Side-chain substitutions in a minibinder designed against CEACAM1

The target is carcinoembryonic antigen-related cell adhesion molecule 1 (CEACAM1) from Myotis davidii.

Target sequence: MGNVLSVVCTAELPKPSVTSNNSLPEEHKDPVVLTCEPQTHDTTYLWLINSQSIMNSARLQLSKDNRTLTLLPVTRNDTGPYECETRNPVSAGRSDPFTLNVVCE

Starting binder sequence: DDDEEREAEELIESLPDSARRQGRFIFNIVRNIIRDAREKYKGKDGEEEVRRLAREFFSVLRNYLRRRLRRAKQ

All structures and effects described here are computed predictions rather than measurements, and real binding may differ.

The first variant carries Leu53Glu, in the binder's third helix, and the predicted effect is negative. Leu53 only grazes target Ala58, yet with glutamate the binder can no longer be placed reliably on the target. A carboxylate may be a poor neighbor for alanine's methyl group. The starting design remains the current lead.

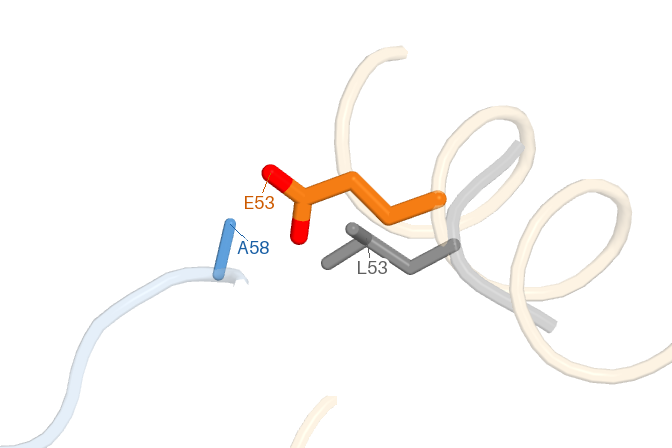
Leu53Glu beside target Ala58, with the old side chain in gray, the new one in orange and the target in blue. The close-ups each come from a single predicted structure, whose polar contacts are dashed; the text counts only contacts that most of the models share.

Ile26Leu in the second helix and Tyr64Phe in the third together have a negative predicted effect. In the current lead, Ile26 rests against target Pro31 and Val33, and Tyr64 against target Asp30 and Pro31. The variant has no dependable binding arrangement. Both substitutions are conservative, one moving a branch and the other removing a hydroxyl, and either or both could be responsible.

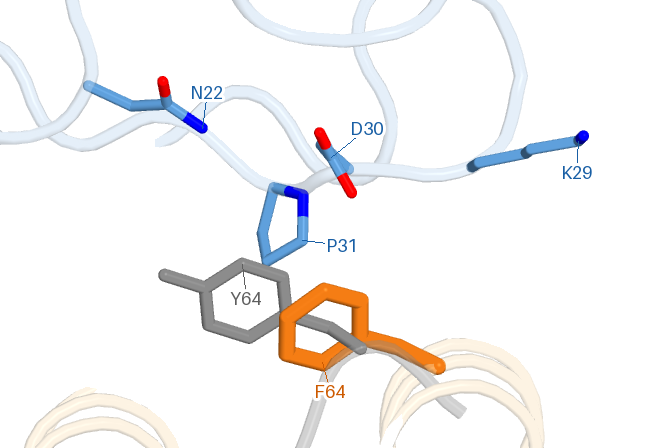
Tyr64Phe with target Asn22, Lys29, Asp30 and Pro31.

For Gln22Asn, in the second helix, the predicted effect is positive. Gln22 has no consistent partner on the target, whereas asparagine lightly touches target Asn21. The amide is now one methylene closer to the backbone, which may position it better and leave less flexibility to lose on binding. This variant becomes the current lead.

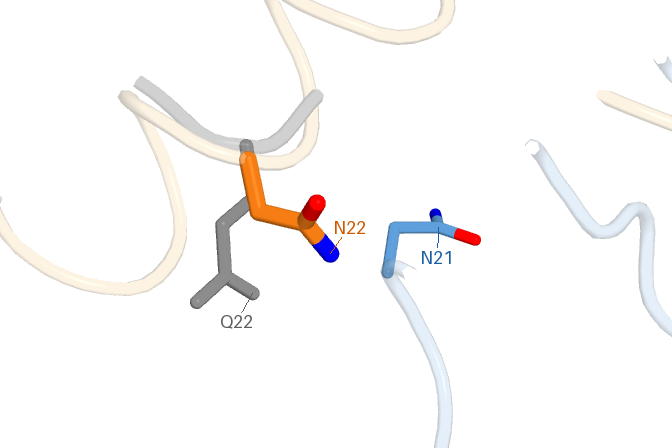
Gln22Asn beside target Asn21.

Leu53Gln has a strongly negative predicted effect. Leucine's glancing contact with target Ala58 gives way to a complex of uncertain geometry. Glutamine is neutral, so negative charge cannot be the only difficulty at this position. Both glutamine and glutamate may bring polar atoms to a spot better served by hydrocarbon.

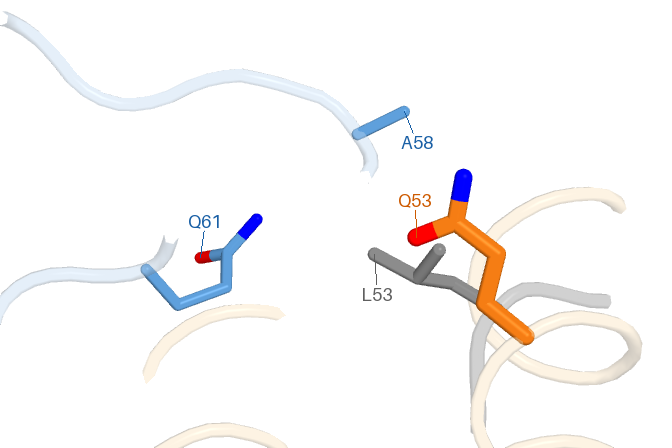
Leu53Gln with target Ala58 and Gln61.

With Ile26Ala, the predicted effect is strongly negative. In the current lead, Ile26 fits against target Asn21, Pro31 and Val33, and the alanine variant finds no convincing placement. A lone methyl group probably cannot cover the nonpolar proline and valine, leaving a gap in the interface.

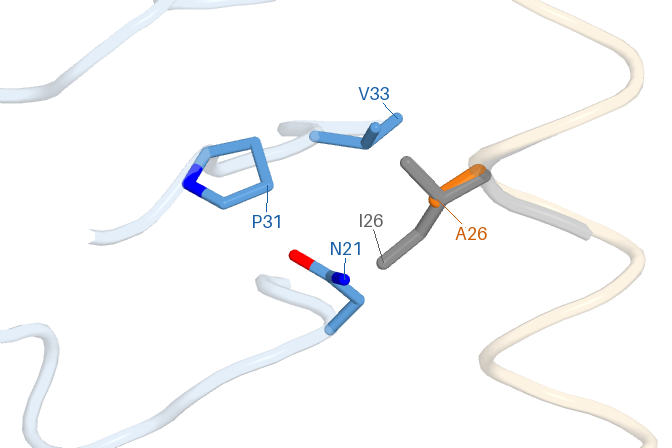
Ile26Ala laid onto the earlier design's pose, with target Asn21, Pro31 and Val33.

Phe57Leu, in the third helix, gives a large negative predicted effect. The phenylalanine ring lies against target Ala58, Gln61 and Leu72, and without it the binding mode is unresolved. Leucine is still hydrophobic, which suggests that this patch needs the reach and flat face of a ring as well.

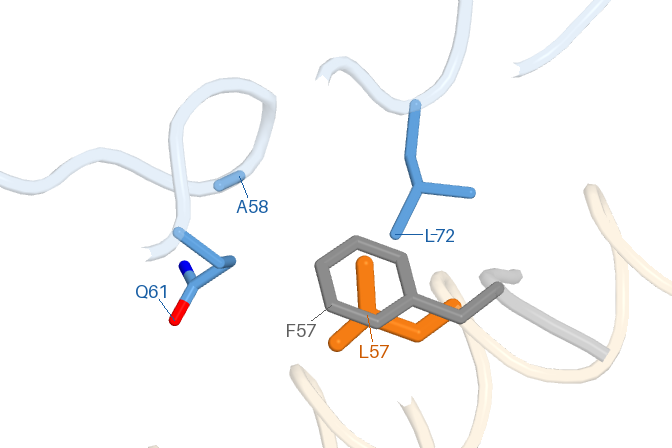
Phe57Leu with target Ala58, Gln61 and Leu72.

The predicted effect of Asn22Arg on the binder is strongly negative. Binder Asn22 just reaches target Asn21, while the arginine variant cannot be positioned with any certainty. Since asparagine also outperforms glutamine, this site seems to suit a short side chain, although arginine's charge could matter too.

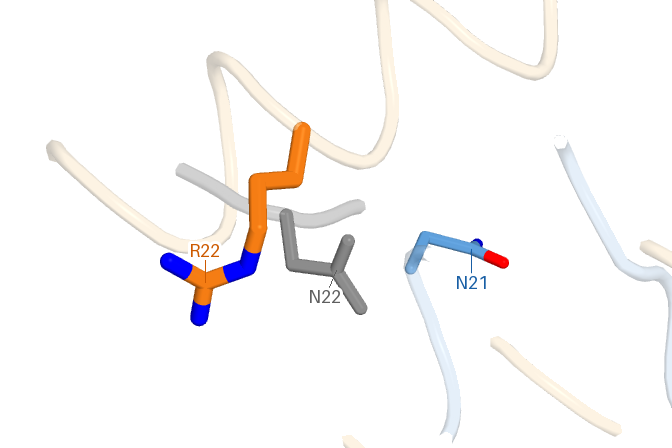
Asn22Arg beside target Asn21.

Next is Arg67Ile, in the third helix, whose predicted effect is strongly negative. Arg67 lies along target Lys29, donates a hydrogen bond to its backbone and forms a salt bridge with target Asp30. Short, nonpolar isoleucine can supply neither polar interaction, a likely reason why no well-defined complex emerges.

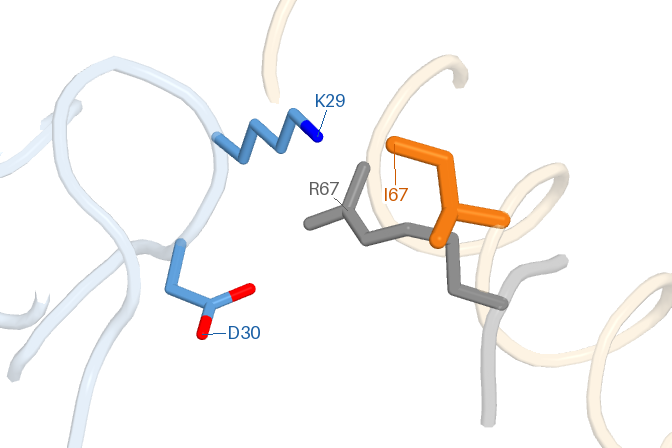
Arg67Ile with target Lys29 and Asp30.

Phe57Tyr has a positive predicted effect. Tyrosine preserves the ring's contacts with target Ala58, Gln61 and Leu72, and adds hydrogen bonds to the Ala58 backbone and to Gln61. A hydroxyl at an interface needs partners to replace the water it leaves behind, and here it appears to find them without disturbing the packing. Tyr57 joins Asn22 in the current lead.

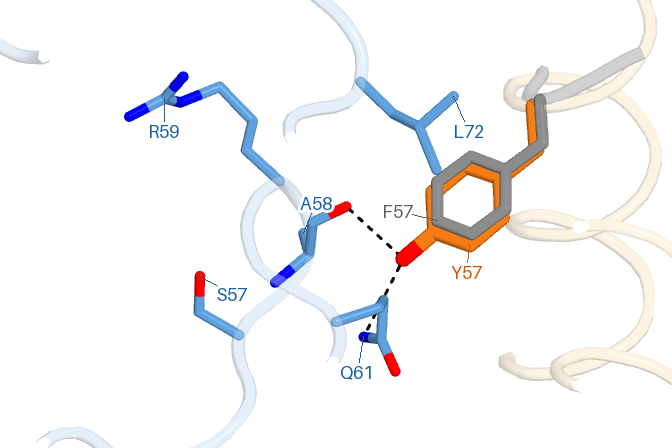
Phe57Tyr with target Ser57, Ala58, Arg59, Gln61 and Leu72.

For Leu53Trp, the predicted effect is strongly negative. In the current lead, Leu53 now sits squarely against target Ala58, but with tryptophan the binder's placement becomes doubtful. The broad, rigid indole may not fit there, so adding nonpolar surface is no assurance of a gain.

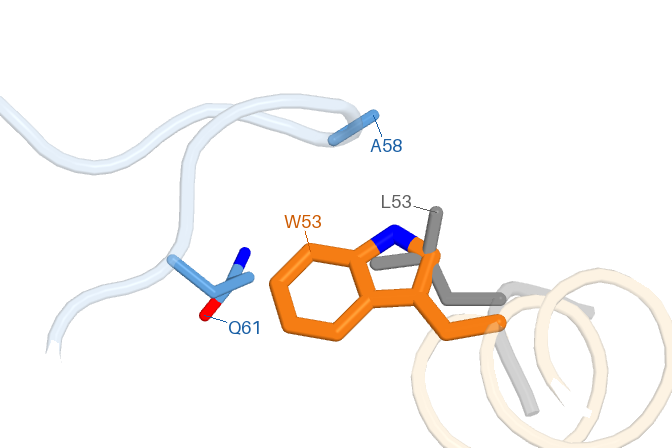
Leu53Trp with target Ala58 and Gln61.

Leu53Glu returns, this time alongside Asn22 and Tyr57, and its predicted effect is strongly negative. Replacing the leucine that rests on target Ala58 again leaves no reliable arrangement. The penalty is larger than in the starting design, perhaps because there is now a closer contact to lose.

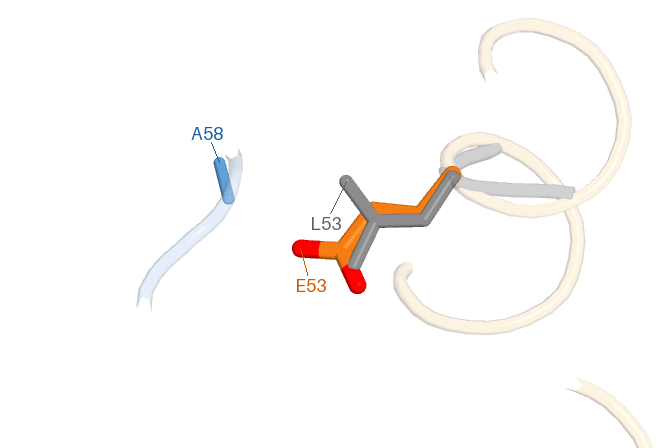
Leu53Glu laid onto the earlier design's pose, beside target Ala58.

Asp36Val, in the second helix, produces a large negative predicted effect. Asp36 only brushes target Lys64, yet the valine variant has no clear binding mode. So light a contact does not explain the size of the loss. Attraction to the lysine may matter at a distance, or valine, which branches next to the backbone, may suit this helix poorly.

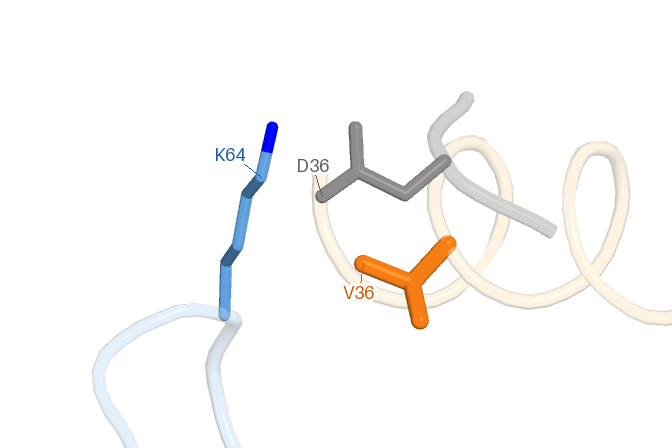
Asp36Val laid onto the earlier design's pose, beside target Lys64.

With Leu53Arg, the predicted effect is positive. Arginine leans on target Ala58 as leucine does, and elsewhere binder Val60 gains contact with target Pro31. No new salt bridge appears. Arginine's slender hydrocarbon stem may serve the alanine while holding its polar end farther out than glutamate or glutamine can, and without tryptophan's rigid bulk. Arg53 is carried into the current lead.

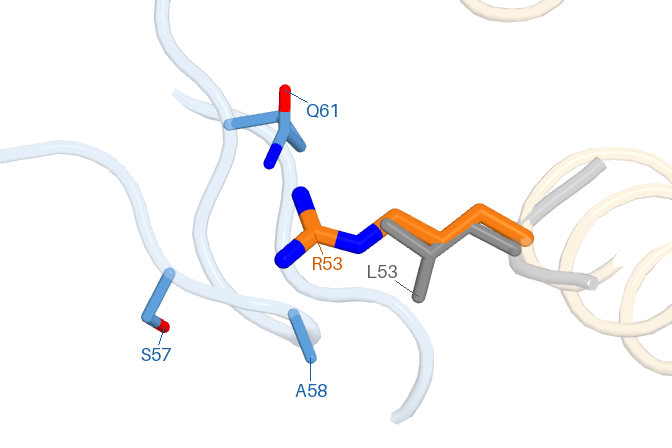
Leu53Arg with target Ser57, Ala58 and Gln61.

Combining Ile29Val and Ile33Val, both in the second helix, has a strongly negative predicted effect. Binder residue 29 keeps its contact with target Val33 but loses target Thr68, while binder residue 33 still meets target Gln61. Each side chain is shorter by one carbon, and trimming neighboring helical turns together may loosen the packing against the target's strands. This variant alone cannot divide the blame.

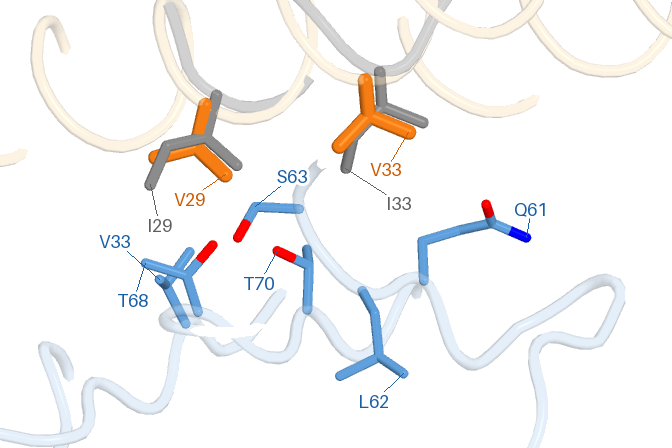
Ile29Val and Ile33Val with target Val33, Gln61, Thr68 and Thr70.

The predicted effect of Ile26Tyr is strongly negative. Isoleucine nestles among target Asn21, Pro31 and Val33, whereas tyrosine yields no trustworthy placement. With alanine also unfavorable, the site appears to have a narrow size preference, and the aromatic ring probably crowds it.

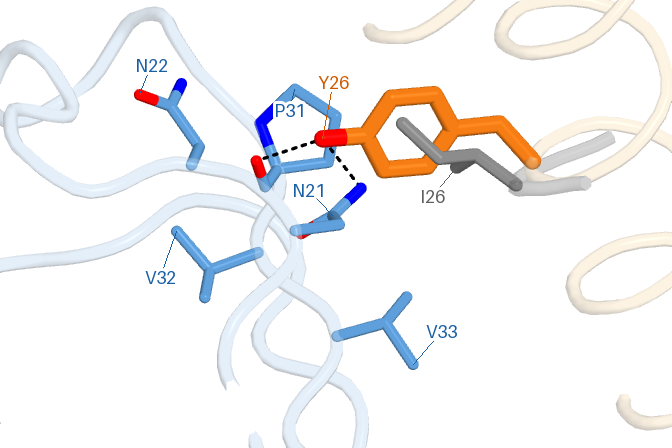
Ile26Tyr with target Asn21, Asn22, Pro31, Val32 and Val33.

Tyr57Leu brings a large negative predicted effect. It removes both the ring that covers target Ala58, Gln61 and Leu72 and the hydroxyl available for hydrogen bonding, and the complex becomes poorly defined. Leucine now compares badly with both phenylalanine and tyrosine, strengthening the case for an aromatic residue here.

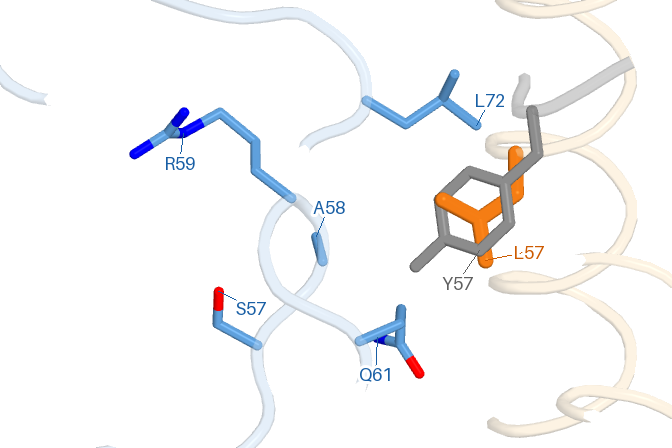
Tyr57Leu with target Ser57, Ala58, Arg59, Gln61 and Leu72.

When Ile29Val is paired with Ala37Leu, also in the second helix, the predicted effect is positive. Val29 again keeps target Val33 and gives up Thr68, while Leu37 lightly touches target Gln61 where alanine has no regular contact. Elsewhere, binder Ile33 gains target Thr70 and binder Val30 loses target Leu72, hinting that the helix settles a little differently.

Neither substitution can be credited alone, and both enter the current lead. Val29 is evidently acceptable in this setting, so its earlier poor showing may stem from Ile33Val or from that combination, unless Leu37 is compensating here.

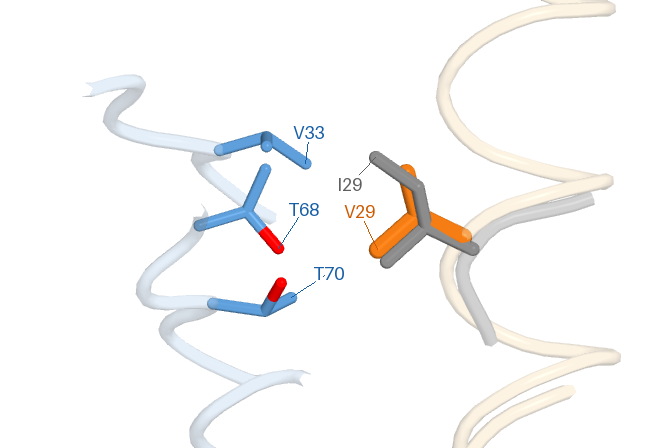
Ile29Val with target Val33, Thr68 and Thr70.

Ile26Leu together with Asp36Asn has a negative predicted effect. Leu26 only skims target Asn21, Pro31 and Val33, where isoleucine fits closely. Asp36 by now lies against target Lys64, but Asn36 merely grazes it and target Ser63. Binder Val29 gains target Thr70, while binder Phe25 loses target Asn21. Altered branching and lost charge attraction are both plausible causes, and neither is isolated. The current lead is unchanged.

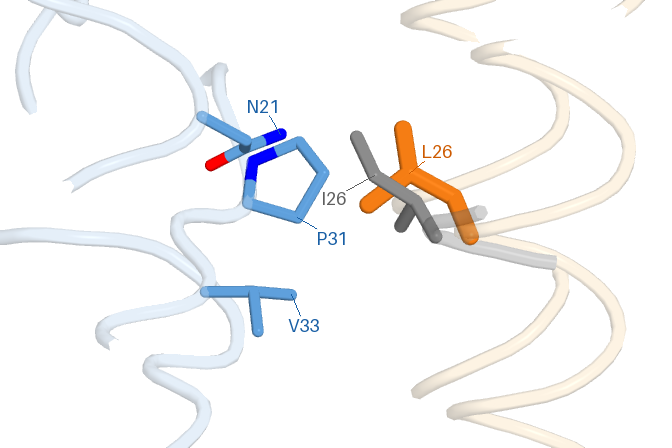
Ile26Leu with target Asn21, Pro31 and Val33.

The best design overall therefore carries Gln22Asn, Ile29Val, Ala37Leu, Leu53Arg and Phe57Tyr. Relative to the start, their combined predicted effect is strongly positive, and the interface is modelled with confidence.

Final binder sequence: DDDEEREAEELIESLPDSARRNGRFIFNVVRNIIRDLREKYKGKDGEEEVRRRAREYFSVLRNYLRRRLRRAKQ

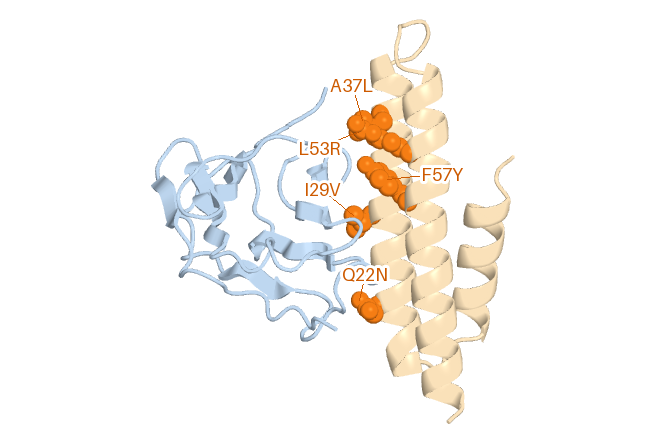
The whole final complex, with the target in pale blue, the binder in pale orange and the side chains that differ from the start as orange spheres.

Against this target, the predictions favor closely fitted nonpolar side chains bordered by specific polar contacts. On the binder's second helix, they favor isoleucine at 26, covering target Asn21, Pro31 and Val33, with Phe25 and Val29 also meeting that valine. A short amide suits position 22, where asparagine hydrogen bonds to target Asn21 in the final design. Ile33 lies against target Gln61 and Thr70, and Asp36 against target Lys64. Val29 and Leu37 are supported only as a pair.

On the third helix, the predictions favor tyrosine at 57, combining ring packing on target Ala58, Gln61 and Leu72 with hydrogen bonding. At 53, beside target Ala58, arginine does best, followed by leucine. Binder Val60 and Tyr64 flank target Pro31, and binder Arg67 and Arg71 form salt bridges with target Asp30 and Glu26, respectively. The roles of Phe25, Val60 and Arg71 rest on modelled contacts alone, and Tyr64 is never varied by itself.

The predictions argue against alanine or tyrosine at binder position 26, leucine at 57, arginine at 22, and glutamate, glutamine or tryptophan at 53. They also disfavor shortening 29 and 33 together, and exchanging the charged Asp36 or Arg67 for a branched nonpolar residue.